Engineer: The target is archease from the DPANN group.

Target sequence: MEIMEPNSAIPKFKYLDHTSEAKFQANGATMEEAFAHSVLAMFNMLTDIKKVKPVLRKEIEIKAPKLDTLLFDFLDQFVVLLDTDGFIANQVDSLKITKKFEMYTLKAIVRGDSYKDYDVHGSLKAITYNDMVIKQQKNGTWIVQVVVDI

Starting minibinder: SPMTLEELDKKLDEMFDRLEESDGKMSEEDREELEELLDGFEEIFEEIKEEGGDSESLDQMEPIVEKMKEALEADDPKELAQAMVALLQKLKRQ

This is the structural model for those sequences.
Amino acid sequence: MEIMEPNSAIPKFKYLDHTSEAKFQANGATMEEAFAHSVLAMFNMLTDIKKVKPVLRKEIEIKAPKLDTLLFDFLDQFVVLLDTDGFIANQVDSLKITKKFEMYTLKAIVRGDSYKDYDVHGSLKAITYNDMVIKQQKNGTWIVQVVVDI
Amino acid sequence: SPMTLEELDKKLDEMFDRLEESDGKMSEEDREELEELLDGFEEIFEEIKEEGGDSESLDQMEPIVEKMKEALEADDPKELAQAMVALLQKLKRQ
Repeated sequence: MEIMEPNSAIPKFKYLDHTSEAKFQANGATMEEAFAHSVLAMFNMLTDIKKVKPVLRKEIEIKAPKLDTLLFDFLDQFVVLLDTDGFIANQVDSLKITKKFEMYTLKAIVRGDSYKDYDVHGSLKAITYNDMVIKQQKNGTWIVQVVVDI
Repeated sequence: SPMTLEELDKKLDEMFDRLEESDGKMSEEDREELEELLDGFEEIFEEIKEEGGDSESLDQMEPIVEKMKEALEADDPKELAQAMVALLQKLKRQ
């Protein structure tokens, strides 16, 4: 609480800083692992995923001509599943990325639960390409960085 | 009979196997098959358009359809393949 000066006017209103985006980085020993960890990072913004029970199973298949569109479409699938099914992912059983000519294919098996039994906060509105990174570091590990609208 | 989206998906996968083995070299038969695939994609896109599909989705897909046509005309299998994969994924979300 601020102490007010005797002659100061209390403003009728003020604007507060508000953030409509979140940025996370995920790491993995492989590109597949970094992709998998990015799913976990995204949902851990909404709830403590360690408390989520992995009782629902989802199979995901994404095809894309480039890695950045592959990542975007993969994560966007979860935005859709959250919106339609209330699905919160907390486990990736498998994730494989293959490339043939100009086509990447991602296949994943993901587990989680419906949001209704958990302390869920915030929102996840959209995946963006802003500041997206998919990079192998000099030590051979992988970084995936994504900005999402919340 | 017109191809379904599942048939287009399978045929595209088979085409990419052949293009991978040939280092991207298209035979005349490959070109003819790519033209058939393009026709199949266009038919599905036009059906969605006629049925009043979501305008945001149509706005995203229309430039991809244009790129497919341009790439086929330019004899550019890399650009054509990239556009077909992108359109396939958009159509699967419909």

Analyst: All structures and binding effects here are computed, not measured.

Engineer: What happens with Leu19→Val and Glu20→Lys in the binder's first helix?

Analyst: The pair is predicted to destabilize the complex greatly. Leu19 rests against target Phe101, and Glu20 hydrogen-bonds to that residue's backbone. The variant cannot be placed reliably, so its contacts are unknown, but both changes may disturb the hold on this target loop.

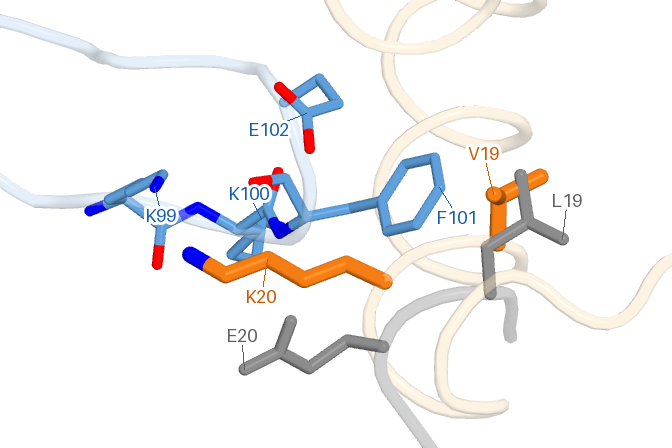
Glu20→Lys and Leu19→Val overlaid on the earlier pose near target Lys100 and Phe101, with old side chains gray, new ones orange and target residues blue. Only one of the repeated predictions is pictured each time, with dashes for its possible hydrogen bonds; a bond that most other predictions lack is treated as absent in the text.

Engineer: And Glu35→Gln in helix 2 with Gln82→Ala in helix 4?

Analyst: Predicted affinity is essentially unchanged, and the starting design remains the running best. Position 35 makes no lasting target contact either way. Ala82 still touches target Pro65 but loses glutamine's packing and hydrogen bond with target Glu102, suggesting that bond is dispensable.

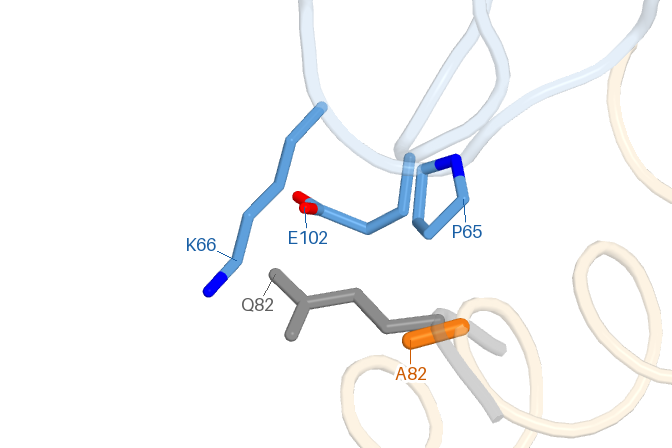
Gln82→Ala beside target Pro65, Lys66 and Glu102.

Engineer: What about Asp17→Glu with Pro77→Val in helix 4?

Analyst: This is expected to be a stronger binder and becomes the running best, with both replacements carried forward. Glu17 keeps the salt bridge to target Lys100, while Val77 packs against target Phe101, which proline only grazed. Binder Phe16 gains contact with target Glu102, and binder Asp13 loses its bridge to Lys100. Fuller nonpolar cover for the aromatic ring may help, though neither replacement is tested alone.

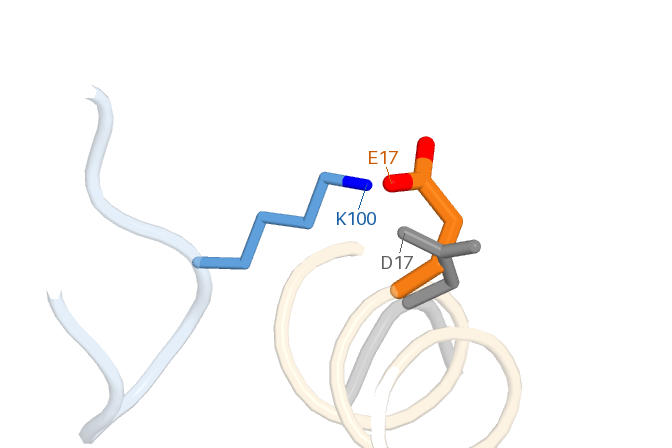
Asp17→Glu beside target Lys100.

Engineer: Next, Ala86→Ile and Leu88→Val, both in helix 4?

Analyst: The calculation strongly disfavors them and finds no dependable binding arrangement. Ala86 only brushes target Pro65, and Leu88 target Lys63, so lost contacts explain little. Both new residues branch at the beta carbon, which may suit the helix less well.

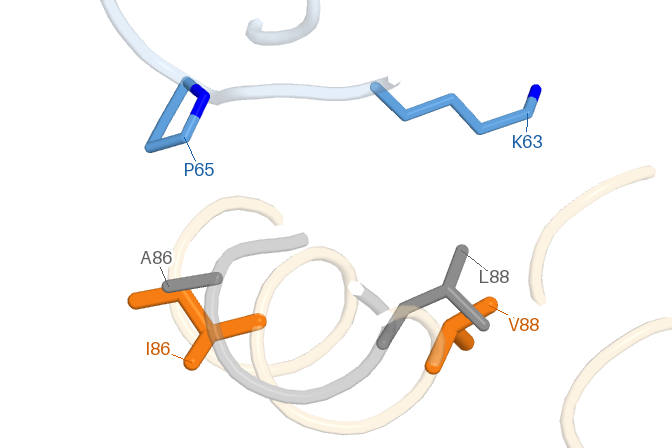
Ala86→Ile and Leu88→Val near target Lys63 and Pro65.

Engineer: How do Asp9→Phe and Arg93→Gln fare?

Analyst: Predicted affinity is far lower, and the binder's placement becomes uncertain. Asp9 forms a salt bridge with target Lys63, though it lies near the like-charged target Glu61. Arg93 pairs with Asp76 on a target helix. Neither new side chain can form a salt bridge, which may account for the drop.

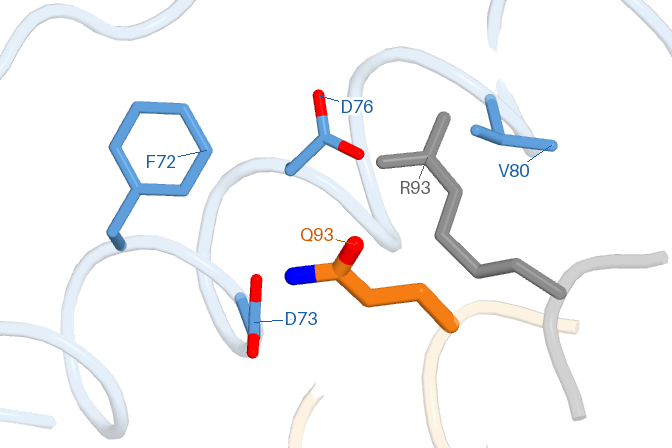
Arg93→Gln overlaid on the earlier pose near target Asp73, Asp76 and Val80.

Engineer: And Glu17→Lys with Leu19→Tyr?

Analyst: That variant is expected to be a much weaker binder, with no trustworthy pose. Lysine puts a positive charge where Glu17 pairs with target Lys100, so repulsion is plausible. Tyrosine may also fit against target Phe101 less well than leucine does.

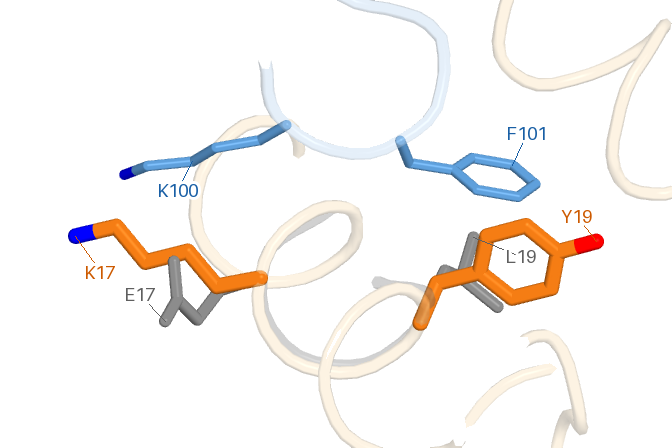
Leu19→Tyr and Glu17→Lys overlaid on the earlier pose near target Lys100 and Phe101.

Engineer: What do Leu88→Thr and Gln89→Glu do?

Analyst: They are predicted to destabilize the complex. Thr88 gives up leucine's light touch on target Lys63. Gln89 lies against target Ile62 and hydrogen-bonds to the Lys63 backbone, whereas Glu89 merely packs against Lys63, perhaps because it lacks the amide's hydrogen-bond donor. Binder Lys92 also comes close to Lys63, a like charge.

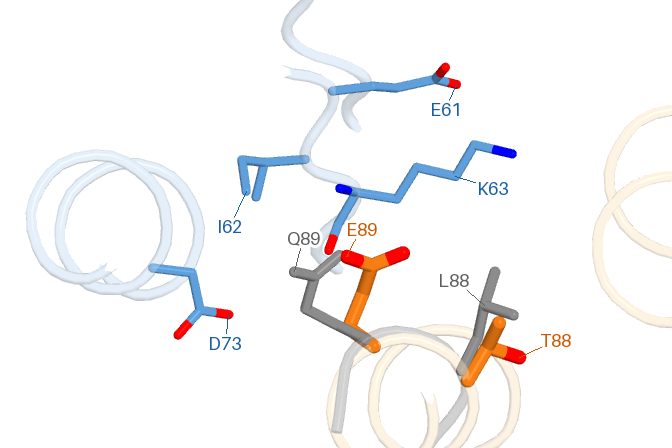
Gln89→Glu and Leu88→Thr near target Glu61, Ile62, Lys63 and Asp73.

Engineer: Suppose we take Glu20→Ile with Gln82→Tyr?

Analyst: Predicted affinity falls sharply, and no binding mode is convincing. Isoleucine's side chain cannot reproduce Glu20's hydrogen bond to the target Phe101 backbone. Since alanine seems tolerated at 82, any harm from tyrosine more likely reflects crowding near target Pro65 and Glu102 than a lost bond.

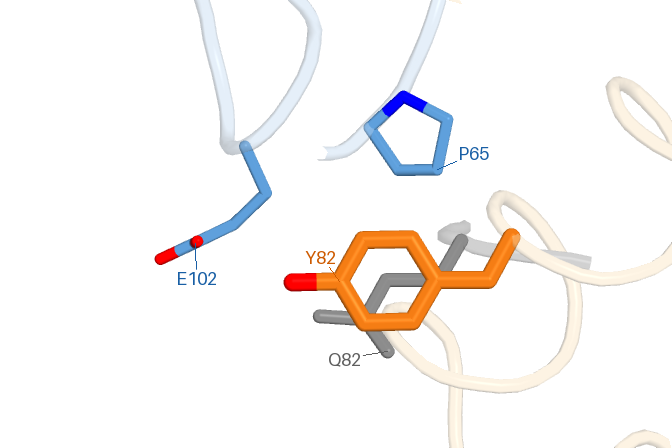
Gln82→Tyr beside target Pro65 and Glu102.

Engineer: How about Asp13→Asn and Val85→Ala?

Analyst: This pair is heavily disfavored by the calculation. In the running best, Asp13 forms a salt bridge with target Lys63, but neutral Asn13 only skims Lys63 and Met103. Val85 nestles against target Lys63, Ala64, Pro65 and Met103, while alanine reaches just the last two. Lost charge pairing and thinner packing probably both matter.

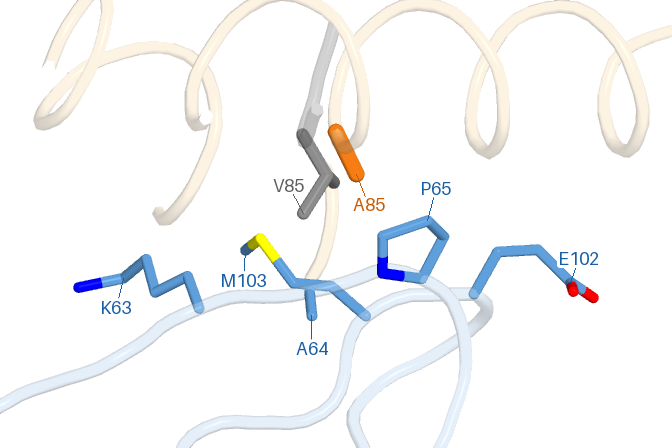
Val85→Ala among target Lys63, Ala64, Pro65, Glu102 and Met103.

Engineer: And Asp13→His with Leu19→Thr?

Analyst: A much weaker binder is expected, and its position on the target is unresolved. Histidine, like asparagine, removes the negative charge facing target Lys63. Threonine offers target Phe101 less nonpolar surface than leucine. Either could be responsible.

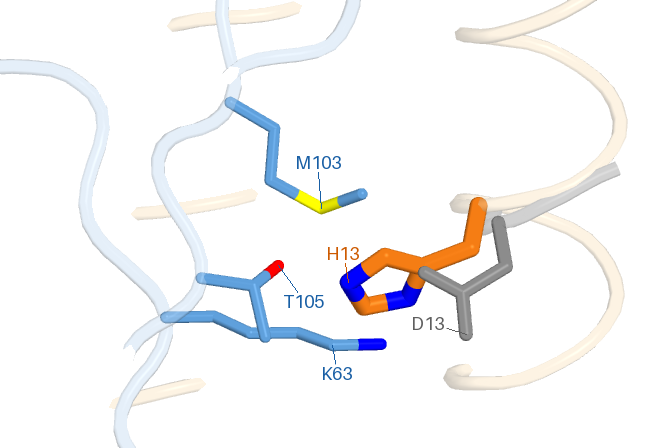
Asp13→His overlaid on the earlier pose near target Lys63, Met103 and Thr105.

Engineer: What comes of Glu20→Lys with Lys92→Glu?

Analyst: These charge reversals are predicted to destabilize the complex severely, leaving no reliable pose. Glu20 both touches target Phe101 and bonds to its backbone, and lysine cannot accept a hydrogen bond as glutamate does. Lys92 only brushes target Glu61, but a glutamate there might repel it.

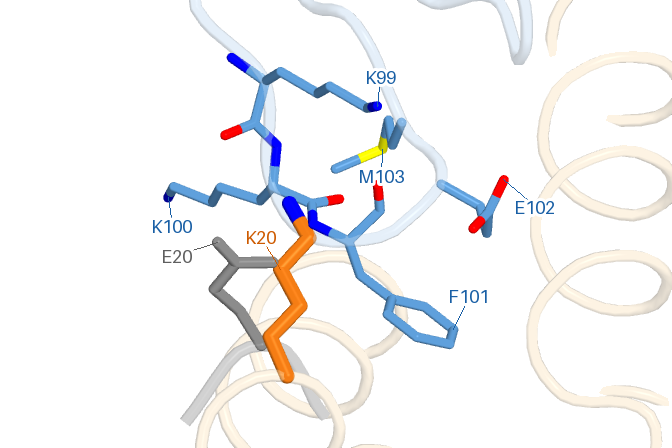
Glu20→Lys overlaid on the earlier pose near target Lys99, Lys100 and Phe101.

Engineer: What about Phe16→Arg and Arg93→Asn?

Analyst: Predicted affinity is far lower, with the docking left in doubt. Phe16 sits against target Phe101, Glu102 and Met103, a largely nonpolar patch where burying arginine's charge would probably be costly. Asn93 also cannot keep the salt bridge to target Asp76.

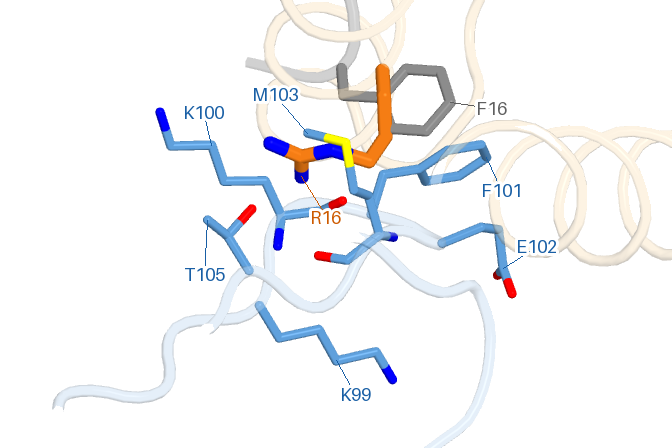
Phe16→Arg overlaid on the earlier pose near target Phe101, Glu102 and Met103.

Engineer: And Gly24→Leu, in a binder loop, with Leu88→Phe?

Analyst: The calculation disfavors this variant. Leu24 loses glycine's faint contact with target Phe101, yet Phe88 packs more fully against target Lys63, and binder Lys92 gains a hydrogen bond to the target Glu61 backbone. The contacts don't explain the result, though the loop may need glycine's flexibility.

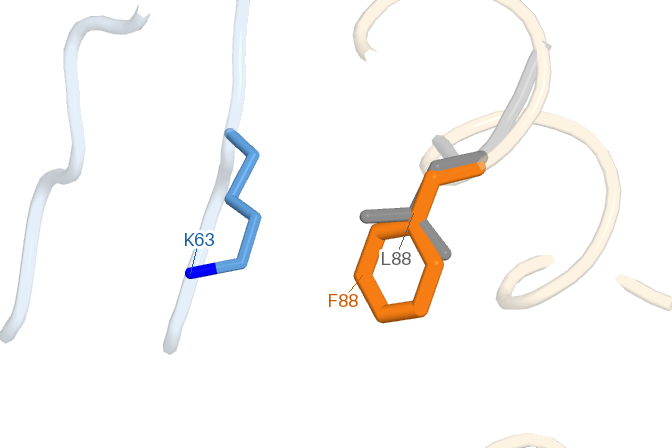
Leu88→Phe beside target Lys63.

Engineer: How do Asp9→Leu and Lys78→Glu compare?

Analyst: Together they are expected to give a far weaker binder, with no settled pose. Leucine, like phenylalanine, offers no polar partner for target Glu61 or Lys63. Lys78 lies against target Glu102, so glutamate there could bring two negative charges together.

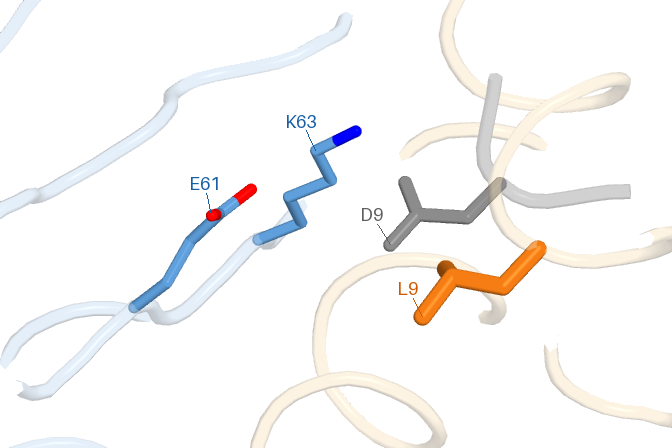
Asp9→Leu overlaid on the earlier pose near target Glu61 and Lys63.

Engineer: What of Phe16→Tyr with Gln82→Arg?

Analyst: The complex is predicted to be greatly destabilized, and its geometry is uncertain. Tyrosine adds only a hydroxyl, but that may be hard to accommodate beside target Phe101 and Met103. Arg82 could crowd target Pro65, despite its complementary charge to target Glu102.

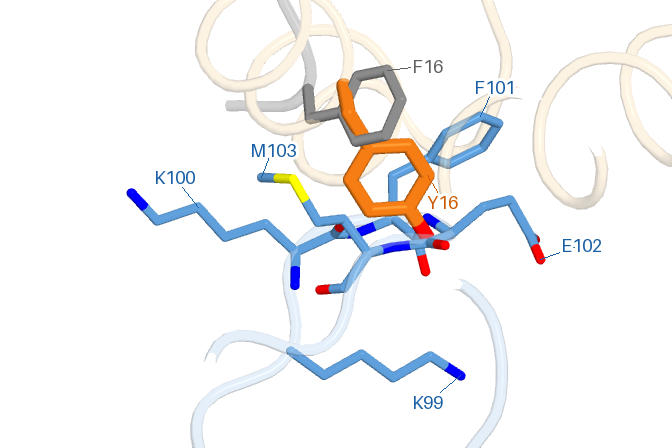
Phe16→Tyr overlaid on the earlier pose near target Phe101, Glu102 and Met103.

Engineer: And Leu19→Gln with Gln89→Leu?

Analyst: Predicted affinity drops steeply, and the variant cannot be positioned with confidence. The exchange seems to mismatch both sites: a polar amide replaces the leucine against target Phe101, while a hydrocarbon replaces the amide bonded to the target Lys63 backbone.

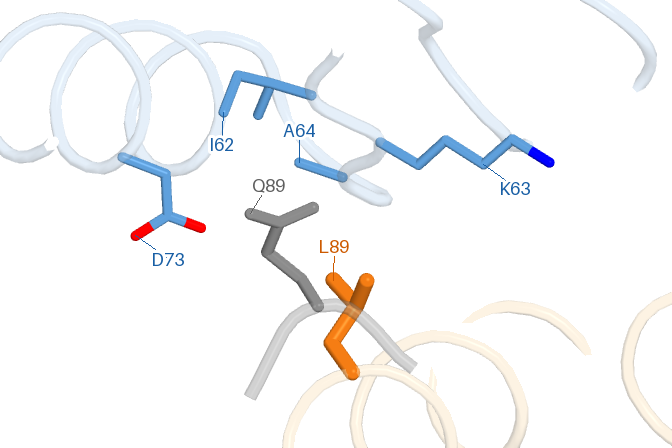
Gln89→Leu near target Ile62, Lys63, Ala64 and Asp73.

Engineer: What happens with Asp9→Asn and Lys78→Leu?

Analyst: The calculation favors this variant, which becomes the running best with both replacements kept. Asn9 trades the salt bridge for hydrogen bonds to target Glu61 and Lys63, removing its own repulsion with Glu61, although binder Asp13 now lies near that acid. Leu78 keeps contact with target Glu102 and adds Phe101, while binder Phe16 and Ala81 lose touch with Glu102. An amide can suit both neighboring charges and leucine suits an aromatic ring, so either may contribute.

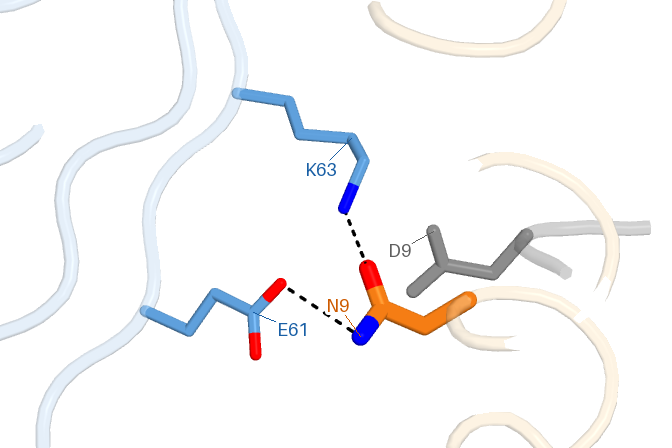
Asp9→Asn beside target Glu61 and Lys63.

Engineer: And Glu32→Arg in helix 2 with Val85→Ile?

Analyst: This is expected to be a weaker binder, so neither is kept. Position 32 has no lasting target contact before or after. Val85 now touches target Lys63 and Met103, and isoleucine adds Ala64 and Pro65. Elsewhere some contacts form, but binder Phe16 loses target Lys63, Ala81 loses Phe101 and Gln82 loses Met103. The extra bulk may shift the helices, though Arg32 could also matter.

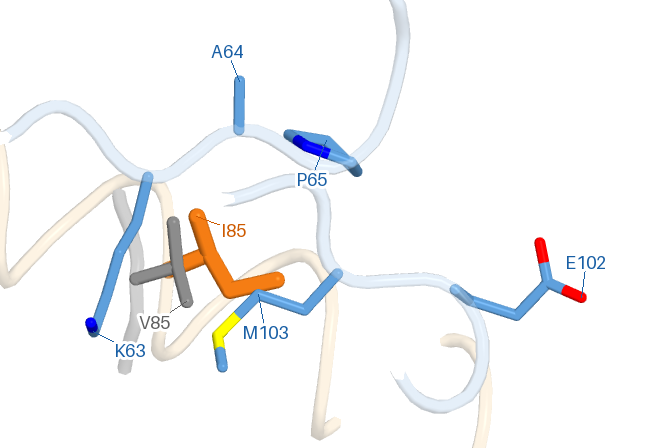
Val85→Ile among target Lys63, Ala64, Pro65, Glu102 and Met103.

Engineer: Which design is best overall?

Analyst: The one carrying Asp9→Asn, Asp17→Glu, Pro77→Val and Lys78→Leu. Its predicted affinity is far higher than the starting design's, and its interface is modelled with confidence.

Final sequence: SPMTLEELNKKLDEMFERLEESDGKMSEEDREELEELLDGFEEIFEEIKEEGGDSESLDQMEPIVEKMKEALEADDVLELAQAMVALLQKLKRQ

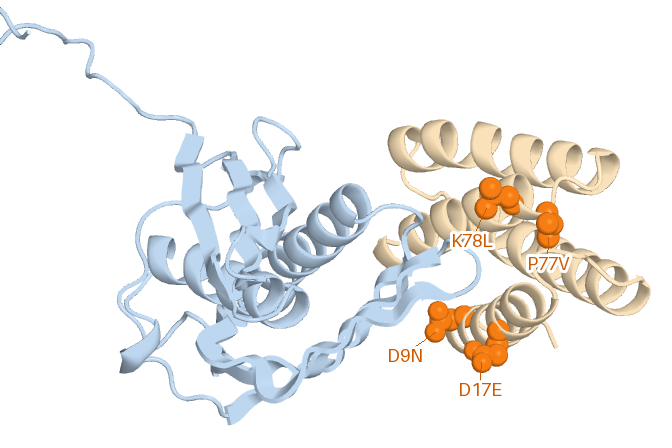
The whole final complex, with the target pale blue, the binder pale orange and side chains that differ from the start as orange spheres.

Engineer: So what does this target want from a binder?

Analyst: The predictions favor nonpolar packing around target Phe101 and Met103, supplied by binder helices 1 and 4. Phe16 touches both, Leu19, Val77, Leu78 and Ala81 surround Phe101, and Val85 meets Met103 and Lys63.

Around that patch they favor matched polar groups: binder acids at 13 and 17 for target Lys63 and Lys100, Arg93 for target Asp76, and a neutral amide at 9 for target Glu61 and Lys63. Binder Glu20, Gln89 and Lys92 hydrogen-bond to the target backbone at Phe101, Lys63 and Glu61, respectively.

Because replacements come in pairs, the warnings are inferences. The predictions argue against like charges facing each other, polar groups at binder positions 16 and 19, purely nonpolar side chains at 9, 20 and 89, bulk at 82, and resizing Leu19 or Val85.